The target is cysteine synthase.

Target sequence: MLYGNSIDLIGNTPMFKLNNMQEENMADVYIKLEKFNPGGSIKDRAALGMIEEAEKMGKIKPGDIIVEPTSGNTGIGLAMVGRLKGYKVIIVMPDSMSIERRNMIKAYGAELVLTEGNKGMTGAIEKAEELARDKKGYFIPQQFSNRANSKKHYETTAVEILKDVEDLDAFVASVGTGGTIAGIGRRLKEFNKNIKVVAVEPHNSPVISGGKAAPHKIQGIGAGFIPDVYEKDVVDDVMTITDEESYEYARRFGAEEGILVGISSGANIAAAIKIAKKLGKGKKVVTVAPDGGEKYISTGLYDK

Starting binder: EPLYKRFMSEEEYEFLKPIFKSFLGMTDEQFAQVAEDYAELAEERGYGRDEFKQLILDEEGNYQAQ

Predicted complex (target, then binder):
Amino acid sequence: MLYGNSIDLIGNTPMFKLNNMQEENMADVYIKLEKFNPGGSIKDRAALGMIEEAEKMGKIKPGDIIVEPTSGNTGIGLAMVGRLKGYKVIIVMPDSMSIERRNMIKAYGAELVLTEGNKGMTGAIEKAEELARDKKGYFIPQQFSNRANSKKHYETTAVEILKDVEDLDAFVASVGTGGTIAGIGRRLKEFNKNIKVVAVEPHNSPVISGGKAAPHKIQGIGAGFIPDVYEKDVVDDVMTITDEESYEYARRFGAEEGILVGISSGANIAAAIKIAKKLGKGKKVVTVAPDGGEKYISTGLYDK
Amino acid sequence: EPLYKRFMSEEEYEFLKPIFKSFLGMTDEQFAQVAEDYAELAEERGYGRDEFKQLILDEEGNYQAQ
């Protein structure tokens, strides 16, 4: 396939059927590999969706400035998409963030504004608002409350899943902003109301299940509150996955299937396998692997 | 009385609340609940104000790994 614009490479990611980790008495497990987006994660879709919606609504035009306080995959996606569409992109993050993340953002030509690390993301948010609030030509996407996030998954990710595994019995995804589970869940339910949609959250911070916010090690999920983008009415069940299970299943997937995935992918795969064992042979479970494992080597994910 | 008041002043609370609401889309009730959850954890661990603030900073990191 020949492409003339990197934006067109976003989405249409591979579906992988679990092979060496598959057990005889469980449902088939399918993992959508979002590391194959050009920016390296599922957040390329969210970034594109938020920018496209802002363009459609007349909130931005070429030459305008996108500002987002983020240290994660969304910042990389915004830097890439925004640059390619002719926007200036400013990513604001604490100076405590890894050099790798800073270098990726700069490599896409985005401006990096560093804030004092001991002020955390509160400092970055304050700085982003100072830069952009009430100024013409500035736009803050606000991924946790911007429903363009989930709309993009409704329009693209869910359609791709149905194209590859239209007879799925369950879809499983961990919740960060809630965009993935909300958009995919809504589209899948419209297609077949009997498809089970299962949300995953950290065992140590199970706020969706009615527990309390607390620290955990599963980067990118478990926000400590229920975000506005999350849609409770499309979710049939909520599961918890421990830090240890997330690490274990990311490591196993790498070692046994040959694909390095991130920590939240490990949580999704662990949950999908548990559901597959419950459903039994002949059923089909789909999940997503939000990013690759290469960015997590310095965290110790693959040390043991 | 809310437990979080033992760990943050009214000024600190009112400073953080609009930031969290604007960036994360929290309601007033959700922000109060987050503060209370971390206060309960801090009390359970015998933490003071500085350790409580570190818990908040650690949770902010989880928001941003998205």
């Amino acid at each position: 396939m020949l492409y003339g614009n990197s934006i067109d490479l976003i989405g249409n990611t591979p579906m992988f059927k679990l092979n060496n980790m598959q057990e005889e008495n469980m449902a088939d497990v399918y993992i959508k590999l979002e590391k194959f987006n050009p920016g390296g994660s599922i957040k390329d879709r969210a970034a594109l969706g938020m920018i496209e919606e802002a363009e459609k609504m007349g909130k931005i035009k070429p030459g305008d400035i996108i500002v987002e306080p983020t240290s994660g995959n969304t910042g990389i996606g915004l830097a890439m998409v925004g640059r390619l569409k002719g926007y200036k992109v400013i990513i604001v993050m604490p100076d405590s963030m890894s050099i790798e993340r800073r270098n990726m953002i700069k490599a896409y030509g985005a401006e990096l504004v560093l804030t004092e690390g001991n002020k955390g993301m509160t400092g970055a948010i304050e700085k982003a608002e100072e830069l952009a609030r009430d100024k013409k030509g500035y736009f803050i996407p606000q991924q946790f409350s911007n429903r363009a996030n989930s709309k993009k998954h409704y329009e693209t990710t869910a359609v791709e899943i149905l194209k590859d595994v239209e007879d799925l019995d369950a879809f499983v995804a961990s919740v960060g902003t809630g965009g993935t589970i909300a958009g995919i869940g809504r589209r899948l339910k419209e297609f077949n109301k009997n498809i089970k949609v299962v949300a995953v959250e950290p065992h140590n911070s199970p706020v969706i299940s009615g527990g309390k916010a607390a620290p955990h090690k599963i980067q990118g999920i478990g926000a400590g509150f229920i975000p506005d983008v999350y849609e409770k009415d499309v979710v049939d069940d909520v599961m918890t996955i421990t830090d240890e299970e997330s690490y274990e299943y990311a490591r196993r997937f790498g070692a046994e299937e040959g694909i390095l995935v991130g920590i939240s992918s490990g949580a999704n795969i662990a949950a999908a396998i548990k559901i597959a064992k419950k459903l039994g042979k002949g059923k089909k479970v789909v999940t997503v692997a939000p990013d690759g494992g290469e960015k997590y080597i310095s965290t110790g994910l693959y040390d043991k | 009385e809310p437990l979080y008041k033992r760990f943050m002043s009214e000024e600190e609370y009112e400073f953080l609340k609009p930031i969290f609401k604007s960036f994360l889309g929290m309601t007033d009730e959700q922000f109060a609940q987050v503060a209370e959850d971390y206060a309960e954890l801090a009390e359970e661990r015998g933490y003071g104000r500085d350790e409580f603030k570190q818990l908040i900073l650690d949770e902010e990191g989880n928001y941003q790994a998205q």

All structures and effects on binding here are computed predictions, not measurements.

## Variant 1: Tyr38 and Ala65

How does the starting binder, our first incumbent, look with glutamine in place of both Tyr38 and Ala65?

Prediction: Poor; modelled binding deteriorates.

Tyr38 rests against the target's Ala213 and Ala214, while Ala65 only grazes its Gly72, Asn73 and Gly220. The variant cannot be placed reliably on the target. Losing the aromatic ring may matter, but either swap could be responsible.

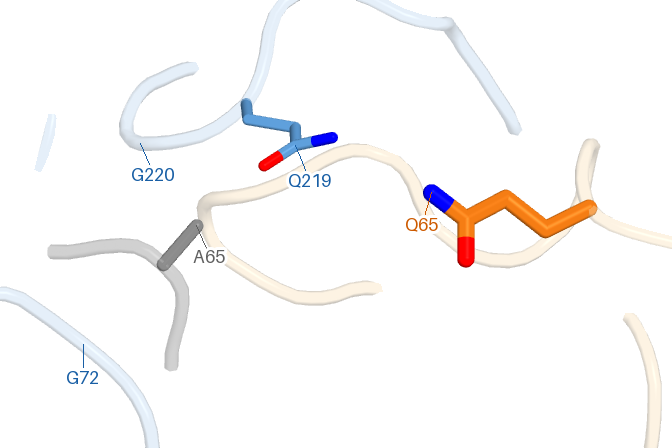
Glutamine (orange) in place of Ala65 (gray), overlaid on the earlier pose, with target Gly72, Gln219 and Gly220 (blue). Here and below, any dashes link polar atoms that lie close in one sampled model; the description keeps to bonds found in a majority of the models.

## Variant 2: Asp37

Imagine the incumbent with methionine in place of Asp37. How would its affinity compare?

Prediction: Far lower computed affinity.

Asp37, on the binder's third helix, lies against target Lys212 and Ala213 and hydrogen-bonds to the latter's backbone. With methionine, no dependable binding arrangement emerges. The longer, nonpolar side chain probably cannot replace that short polar link.

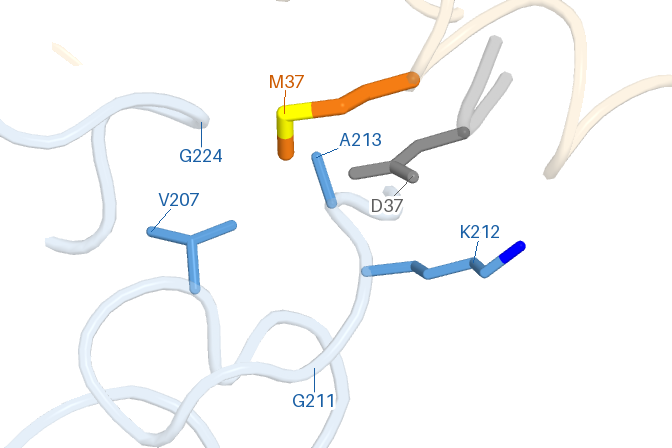
Methionine in place of Asp37, with target Lys212 and Ala213.

## Variant 3: Phe15

Does lysine in place of Phe15 leave binding better or worse?

Prediction: Neither; expected binding is about equal, so the incumbent stays.

Phe15, on the second helix, leans on target Glu126, and lysine forms a salt bridge with that same residue. The binder also shifts, rearranging contacts near its C-terminus. Charge pairing may roughly compensate for the lost ring.

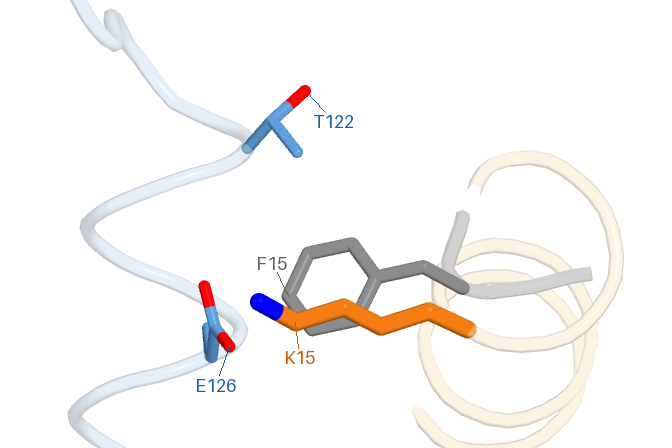
Lysine in place of Phe15, with target Thr122 and Glu126.

## Variant 4: Leu41 and Gln64

How does binding shift, if at all, with tyrosine in place of Leu41 and methionine in place of Gln64?

Prediction: Modelled binding shifts upward, and both swaps are kept.

On the third helix, tyrosine covers target Ala214 and Pro215 as leucine did. On the fourth, position 64 trades packing against target Met121 for a glancing touch on Phe144, and binder Gln66 leaves target Gly220. These contacts do not explain the gain, and neither swap is tested alone.

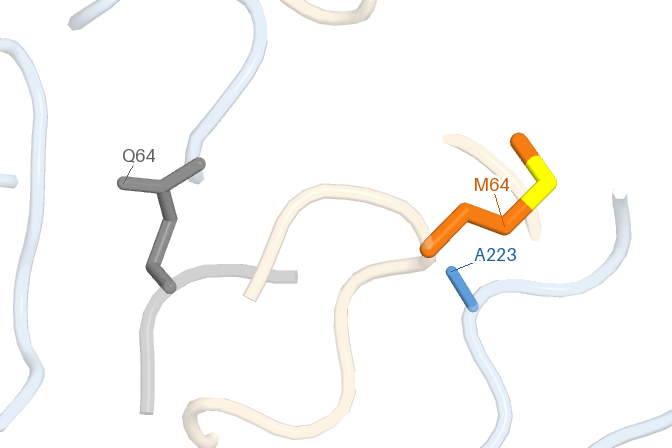
Methionine in place of Gln64, with the old binder overlaid on the new pose near target Ala223.

## Variant 5: Gln30

How does lysine in place of Gln30 look for binding?

Prediction: Unfavorable; computed binding weakens.

Both side chains reach from the third helix to hydrogen-bond with the backbone of target Ile226, so the contacts leave the decline unexplained. Preserving a hydrogen bond does not make a charged amine equivalent to a neutral amide.

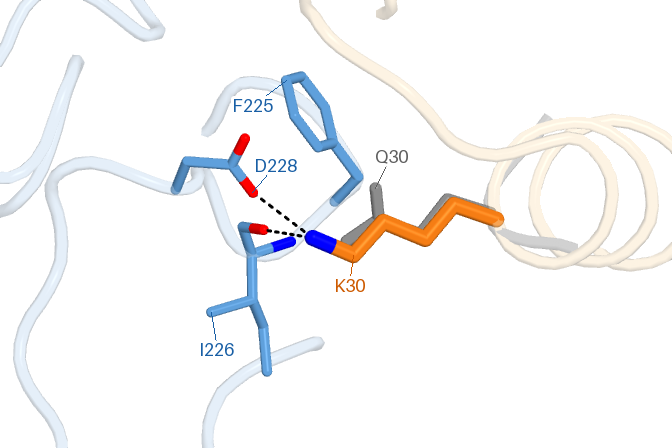
Lysine in place of Gln30, with target Phe225, Ile226 and Asp228.

## Variant 6: Phe23

Suppose the only swap is glutamate in place of Phe23. How would affinity compare?

Prediction: Expected affinity is far below the incumbent's.

Phe23 projects from the second helix onto the target's nonpolar Pro69 and Ile125. With glutamate, the binder's placement becomes uncertain. A likely reason is the cost of stripping water from a charged group to press it against a hydrophobic patch.

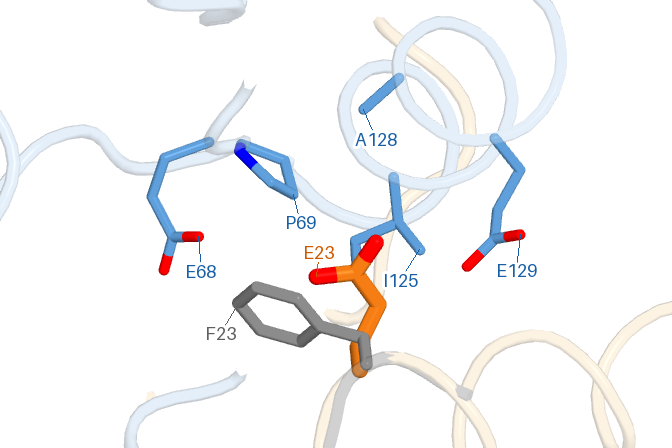
Glutamate in place of Phe23, overlaid on the earlier pose, with target Pro69, Ile125 and Glu129.

## Variant 7: Phe23 again

Is binding better or worse with alanine in place of Phe23?

Prediction: Neither; modelled binding is about the same, and the incumbent stays.

Alanine keeps the contact with target Ile125 but no longer reaches Pro69. Elsewhere, binder Leu16 meets target Thr122, and the backbone of binder Gln66 hydrogen-bonds to target Thr74. Taken with the glutamate result, this suggests that staying nonpolar matters more here than staying large.

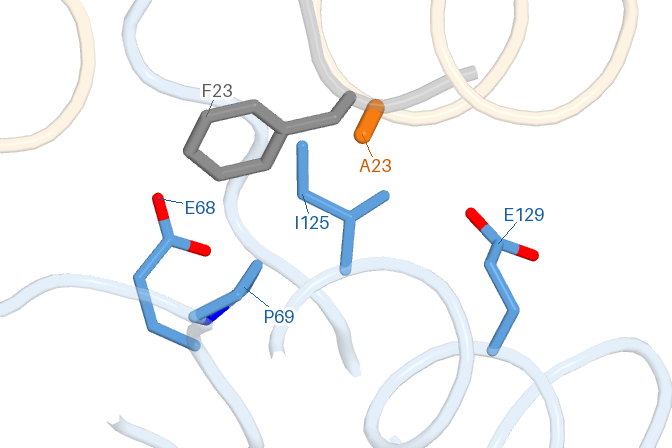
Alanine in place of Phe23, with target Pro69 and Ile125.

## Variant 8: Glu59

Which way, if any, does binding move with histidine in place of Glu59?

Prediction: Computed binding rises, making this the incumbent.

Glu59, on the fourth helix, sits against target Gly120, whereas histidine hydrogen-bonds to the backbone of target Ala223. Binder Leu16 gains contact with target Thr122 as binder Leu57 loses it, and binder Glu60 engages target Met121. The benefit may come from both the new bond and these adjustments.

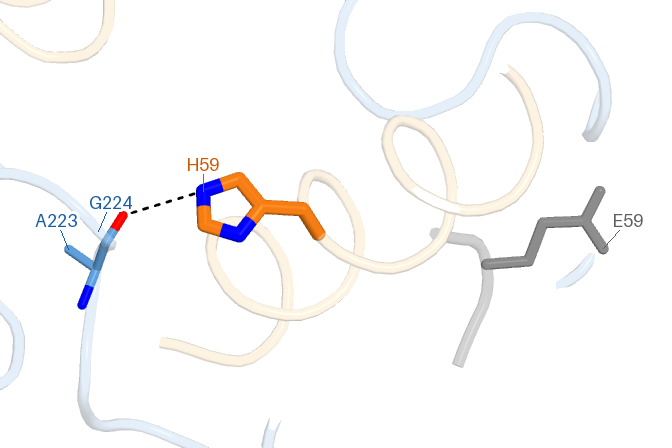
Histidine in place of Glu59, with the old binder overlaid on the new pose near target Ala223 and Gly224.

## Variant 9: Leu16 and Leu55

How does phenylalanine in place of both Leu16 and Leu55 look?

Prediction: Very poor; expected binding falls sharply.

Position 16 still meets target Thr122, and position 55 goes from brushing target Pro215 to lying against it. However, binder Tyr63 loses its hydrogen bond to target Ala223, and binder Gln66 leaves target Phe144. Extra bulk at either position may disturb the fit farther away.

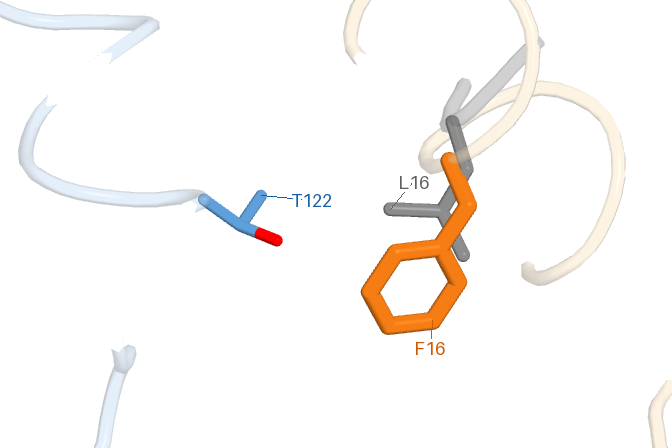
Phenylalanine in place of Leu16, with target Thr122.

## Variant 10: Leu24 and Glu60

Picture the incumbent with methionine in place of Leu24 and aspartate in place of Glu60. How would affinity compare?

Prediction: Lower modelled affinity.

Methionine retains leucine's contacts with target Phe144 and Phe225. Aspartate still touches target Met121 and hydrogen-bonds to Thr122, but lacks glutamate's bond to the Met121 backbone. Its shorter reach could be the cause, though the two swaps cannot be separated.

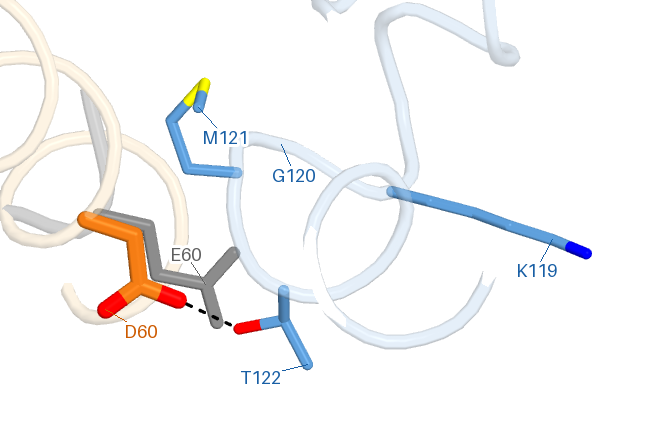
Aspartate in place of Glu60, with target Met121 and Thr122.

## Variant 11: Pro18 and Phe23

Do arginine in place of Pro18 and alanine in place of Phe23 leave binding better or worse?

Prediction: Better computed binding; both swaps carry forward.

Pro18, on the second helix, has no lasting target contact. Arginine forms a salt bridge with target Glu129, although it also approaches the target's like-charged Arg133. Alanine keeps only target Ile125, giving up Pro69, Met121 and Phe144. Among other adjustments, binder Tyr63 moves its hydrogen bond from target Ala223 to Gly176, and binder Glu60 loses its bond to target Met121.

The salt bridge is a plausible contributor, but alanine's neutral result came in a different incumbent, so the credit stays with the pair.

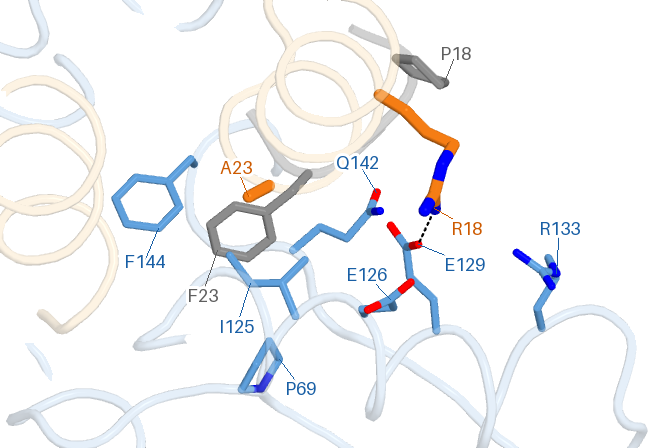
Arginine in place of Pro18 and alanine in place of Phe23, with target Pro69, Ile125, Glu129 and Arg133.

## Variant 12: Leu55 and Tyr63

How does binding shift, if at all, with proline in place of Leu55 and phenylalanine in place of Tyr63?

Prediction: Expected binding drops steeply.

Leu55 touches target Pro215, while Tyr63 nestles among target Phe144, Gly176, Gly220, Ile221 and Ala223. The variant has no trustworthy placement. Proline can disrupt the fourth helix, and phenylalanine lacks the hydroxyl that bonds to the Gly176 backbone; either could account for the loss.

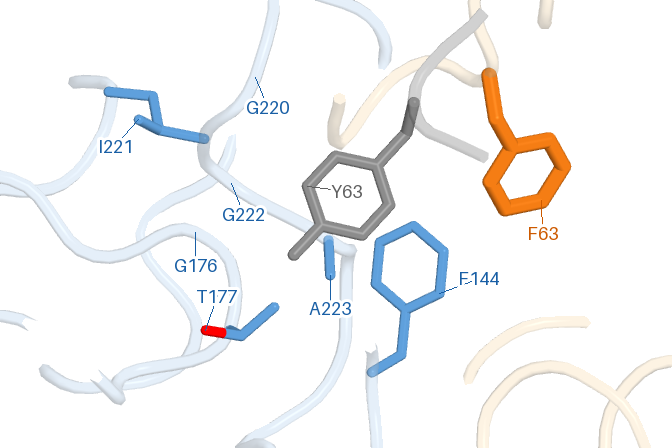
Phenylalanine in place of Tyr63, overlaid on the earlier pose, with target Phe144, Gly176 and Ile221.

## Variant 13: His59

What is the outlook with serine in place of His59?

Prediction: Poor; modelled binding declines.

In this incumbent, histidine rests against target His216, whereas serine finds no steady partner. Binder Asn62 and Met64 gain hydrogen bonds, but Tyr63 loses its hold on target Gly176 and Ile221. Serine may be too short to keep this stretch seated as before.

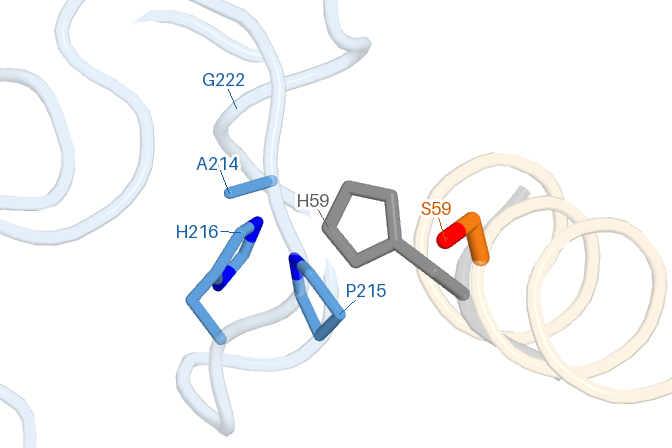
Serine in place of His59, with target Pro215 and His216.

## Variant 14: Leu55

Imagine changing nothing except for lysine in place of Leu55. How would affinity compare?

Prediction: Computed affinity is lower than the incumbent's.

Leucine's contact with target Pro215 disappears, and lysine settles on nothing else, although the backbone of binder Gln66 gains a hydrogen bond to target Gln143. The target's nonpolar proline ring probably suits leucine better than a flexible, charged chain.

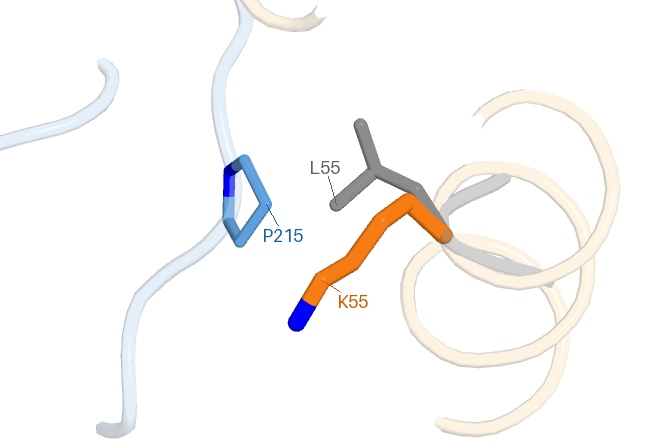
Lysine in place of Leu55, with target Pro215.

## Variant 15: Glu60

With leucine in place of Glu60, does the binder hold the target better or worse than the incumbent does?

Prediction: Better; expected binding strengthens, and the swap is kept.

By now, Glu60 only skims target Ala223. Leucine fits against target Met121 and Thr122, plausibly replacing an underused charge with useful hydrophobic surface. Binder Tyr38 and Asn62 also gain hydrogen bonds to the target backbone, and binder Leu57 meets target Lys119.

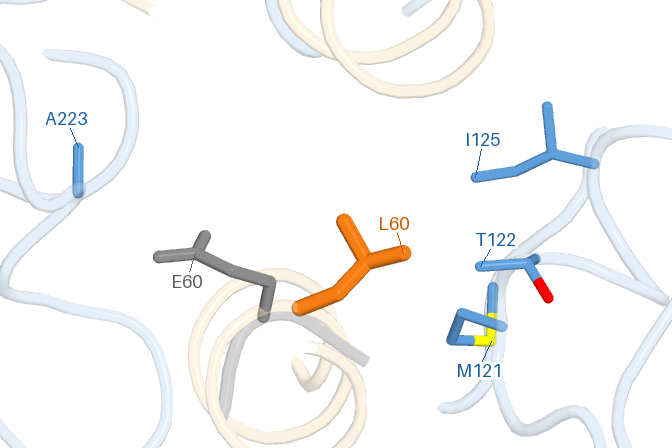
Leucine in place of Glu60, with target Met121, Thr122 and Ala223.

## Variant 16: Gln66

Does binding move with phenylalanine in place of Gln66?

Prediction: Modelled binding holds about level, so glutamine stays.

At the binder's C-terminus, glutamine hydrogen-bonds to target Lys43 and Gly220, and through its backbone to target Asn73 and Thr74. Phenylalanine retains only the Asn73 bond but lies against target Ile42, Lys43, Gly220, Pro290 and Asp291. The new packing seems to offset the lost polar links.

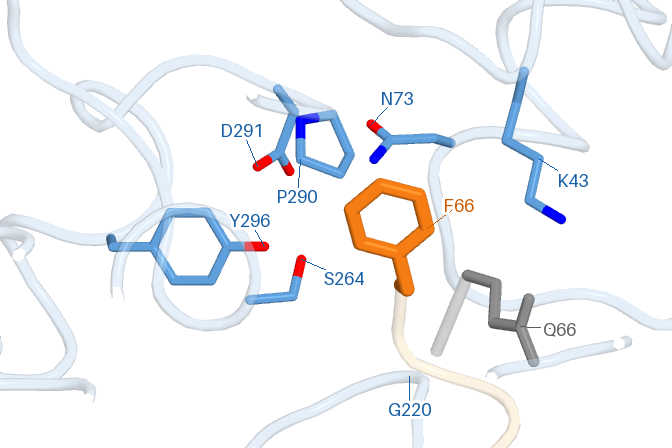
Phenylalanine in place of Gln66, with target Lys43, Asn73 and Pro290.

## Variant 17: Phe15 and Tyr63

How do glutamine in place of Phe15 and serine in place of Tyr63 look together?

Prediction: Unfavorable; computed binding deteriorates.

Position 15 exchanges packing against target Thr122 and Glu126 for a hydrogen bond to Glu126. Serine keeps only target Ala223, giving up tyrosine's contacts with Phe144, Gly176, Ile221 and Gly222. Vacating that space is a likely cost, but neither swap is isolated.

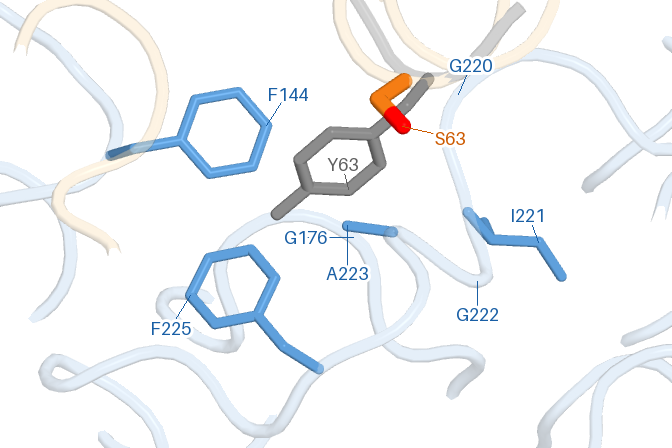
Serine in place of Tyr63, with target Phe144, Gly176 and Ala223.

## What the predictions favor

The overall best is variant 15, predicted to bind far better than the start. It carries Arg18, Ala23, Tyr41, His59, Leu60 and Met64.

Its sequence: EPLYKRFMSEEEYEFLKRIFKSALGMTDEQFAQVAEDYAEYAEERGYGRDEFKQLILDHLGNYMAQ

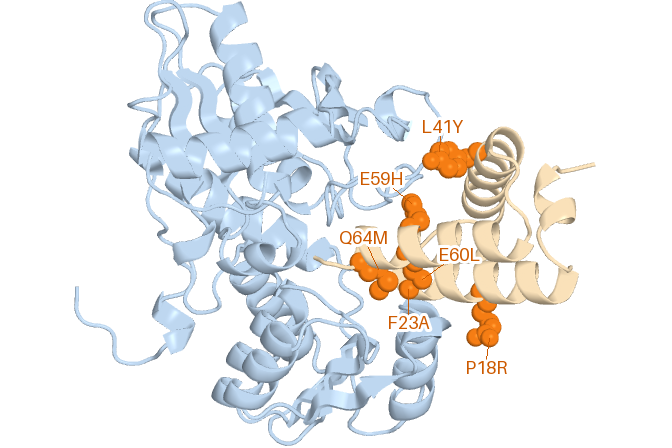
The final complex, with the target pale blue, the binder pale orange and side chains that differ from the start as orange spheres.

On the binder's second helix, the predictions favor a nonpolar face with polar edges. Ile19 and Ala23 meet target Ile125, and Leu24 meets target Phe144 and Phe225. Alongside them, Arg18, adopted together with Ala23, pairs with target Glu126 and Glu129.

On the third helix, they favor keeping Gln30 and Asp37, which hydrogen-bond to the target backbone. Tyr38 and Tyr41 cover target Ala214 and Pro215, though each was varied only in a pair.

On the fourth helix, they favor leucine at 55, histidine at 59 and leucine at 60, the last against target Met121 and Thr122. Tyr63 supplies both a ring and a hydrogen bond, and both paired variants that replace it fare worse. The terminal position, 66, accepts glutamine or phenylalanine.

The predictions argue against glutamate at 23, lysine at 30 or 55, methionine at 37 and serine at 59. With less certainty about the individual swaps, they also discourage added bulk at 16 and 55 together, and proline within the fourth helix.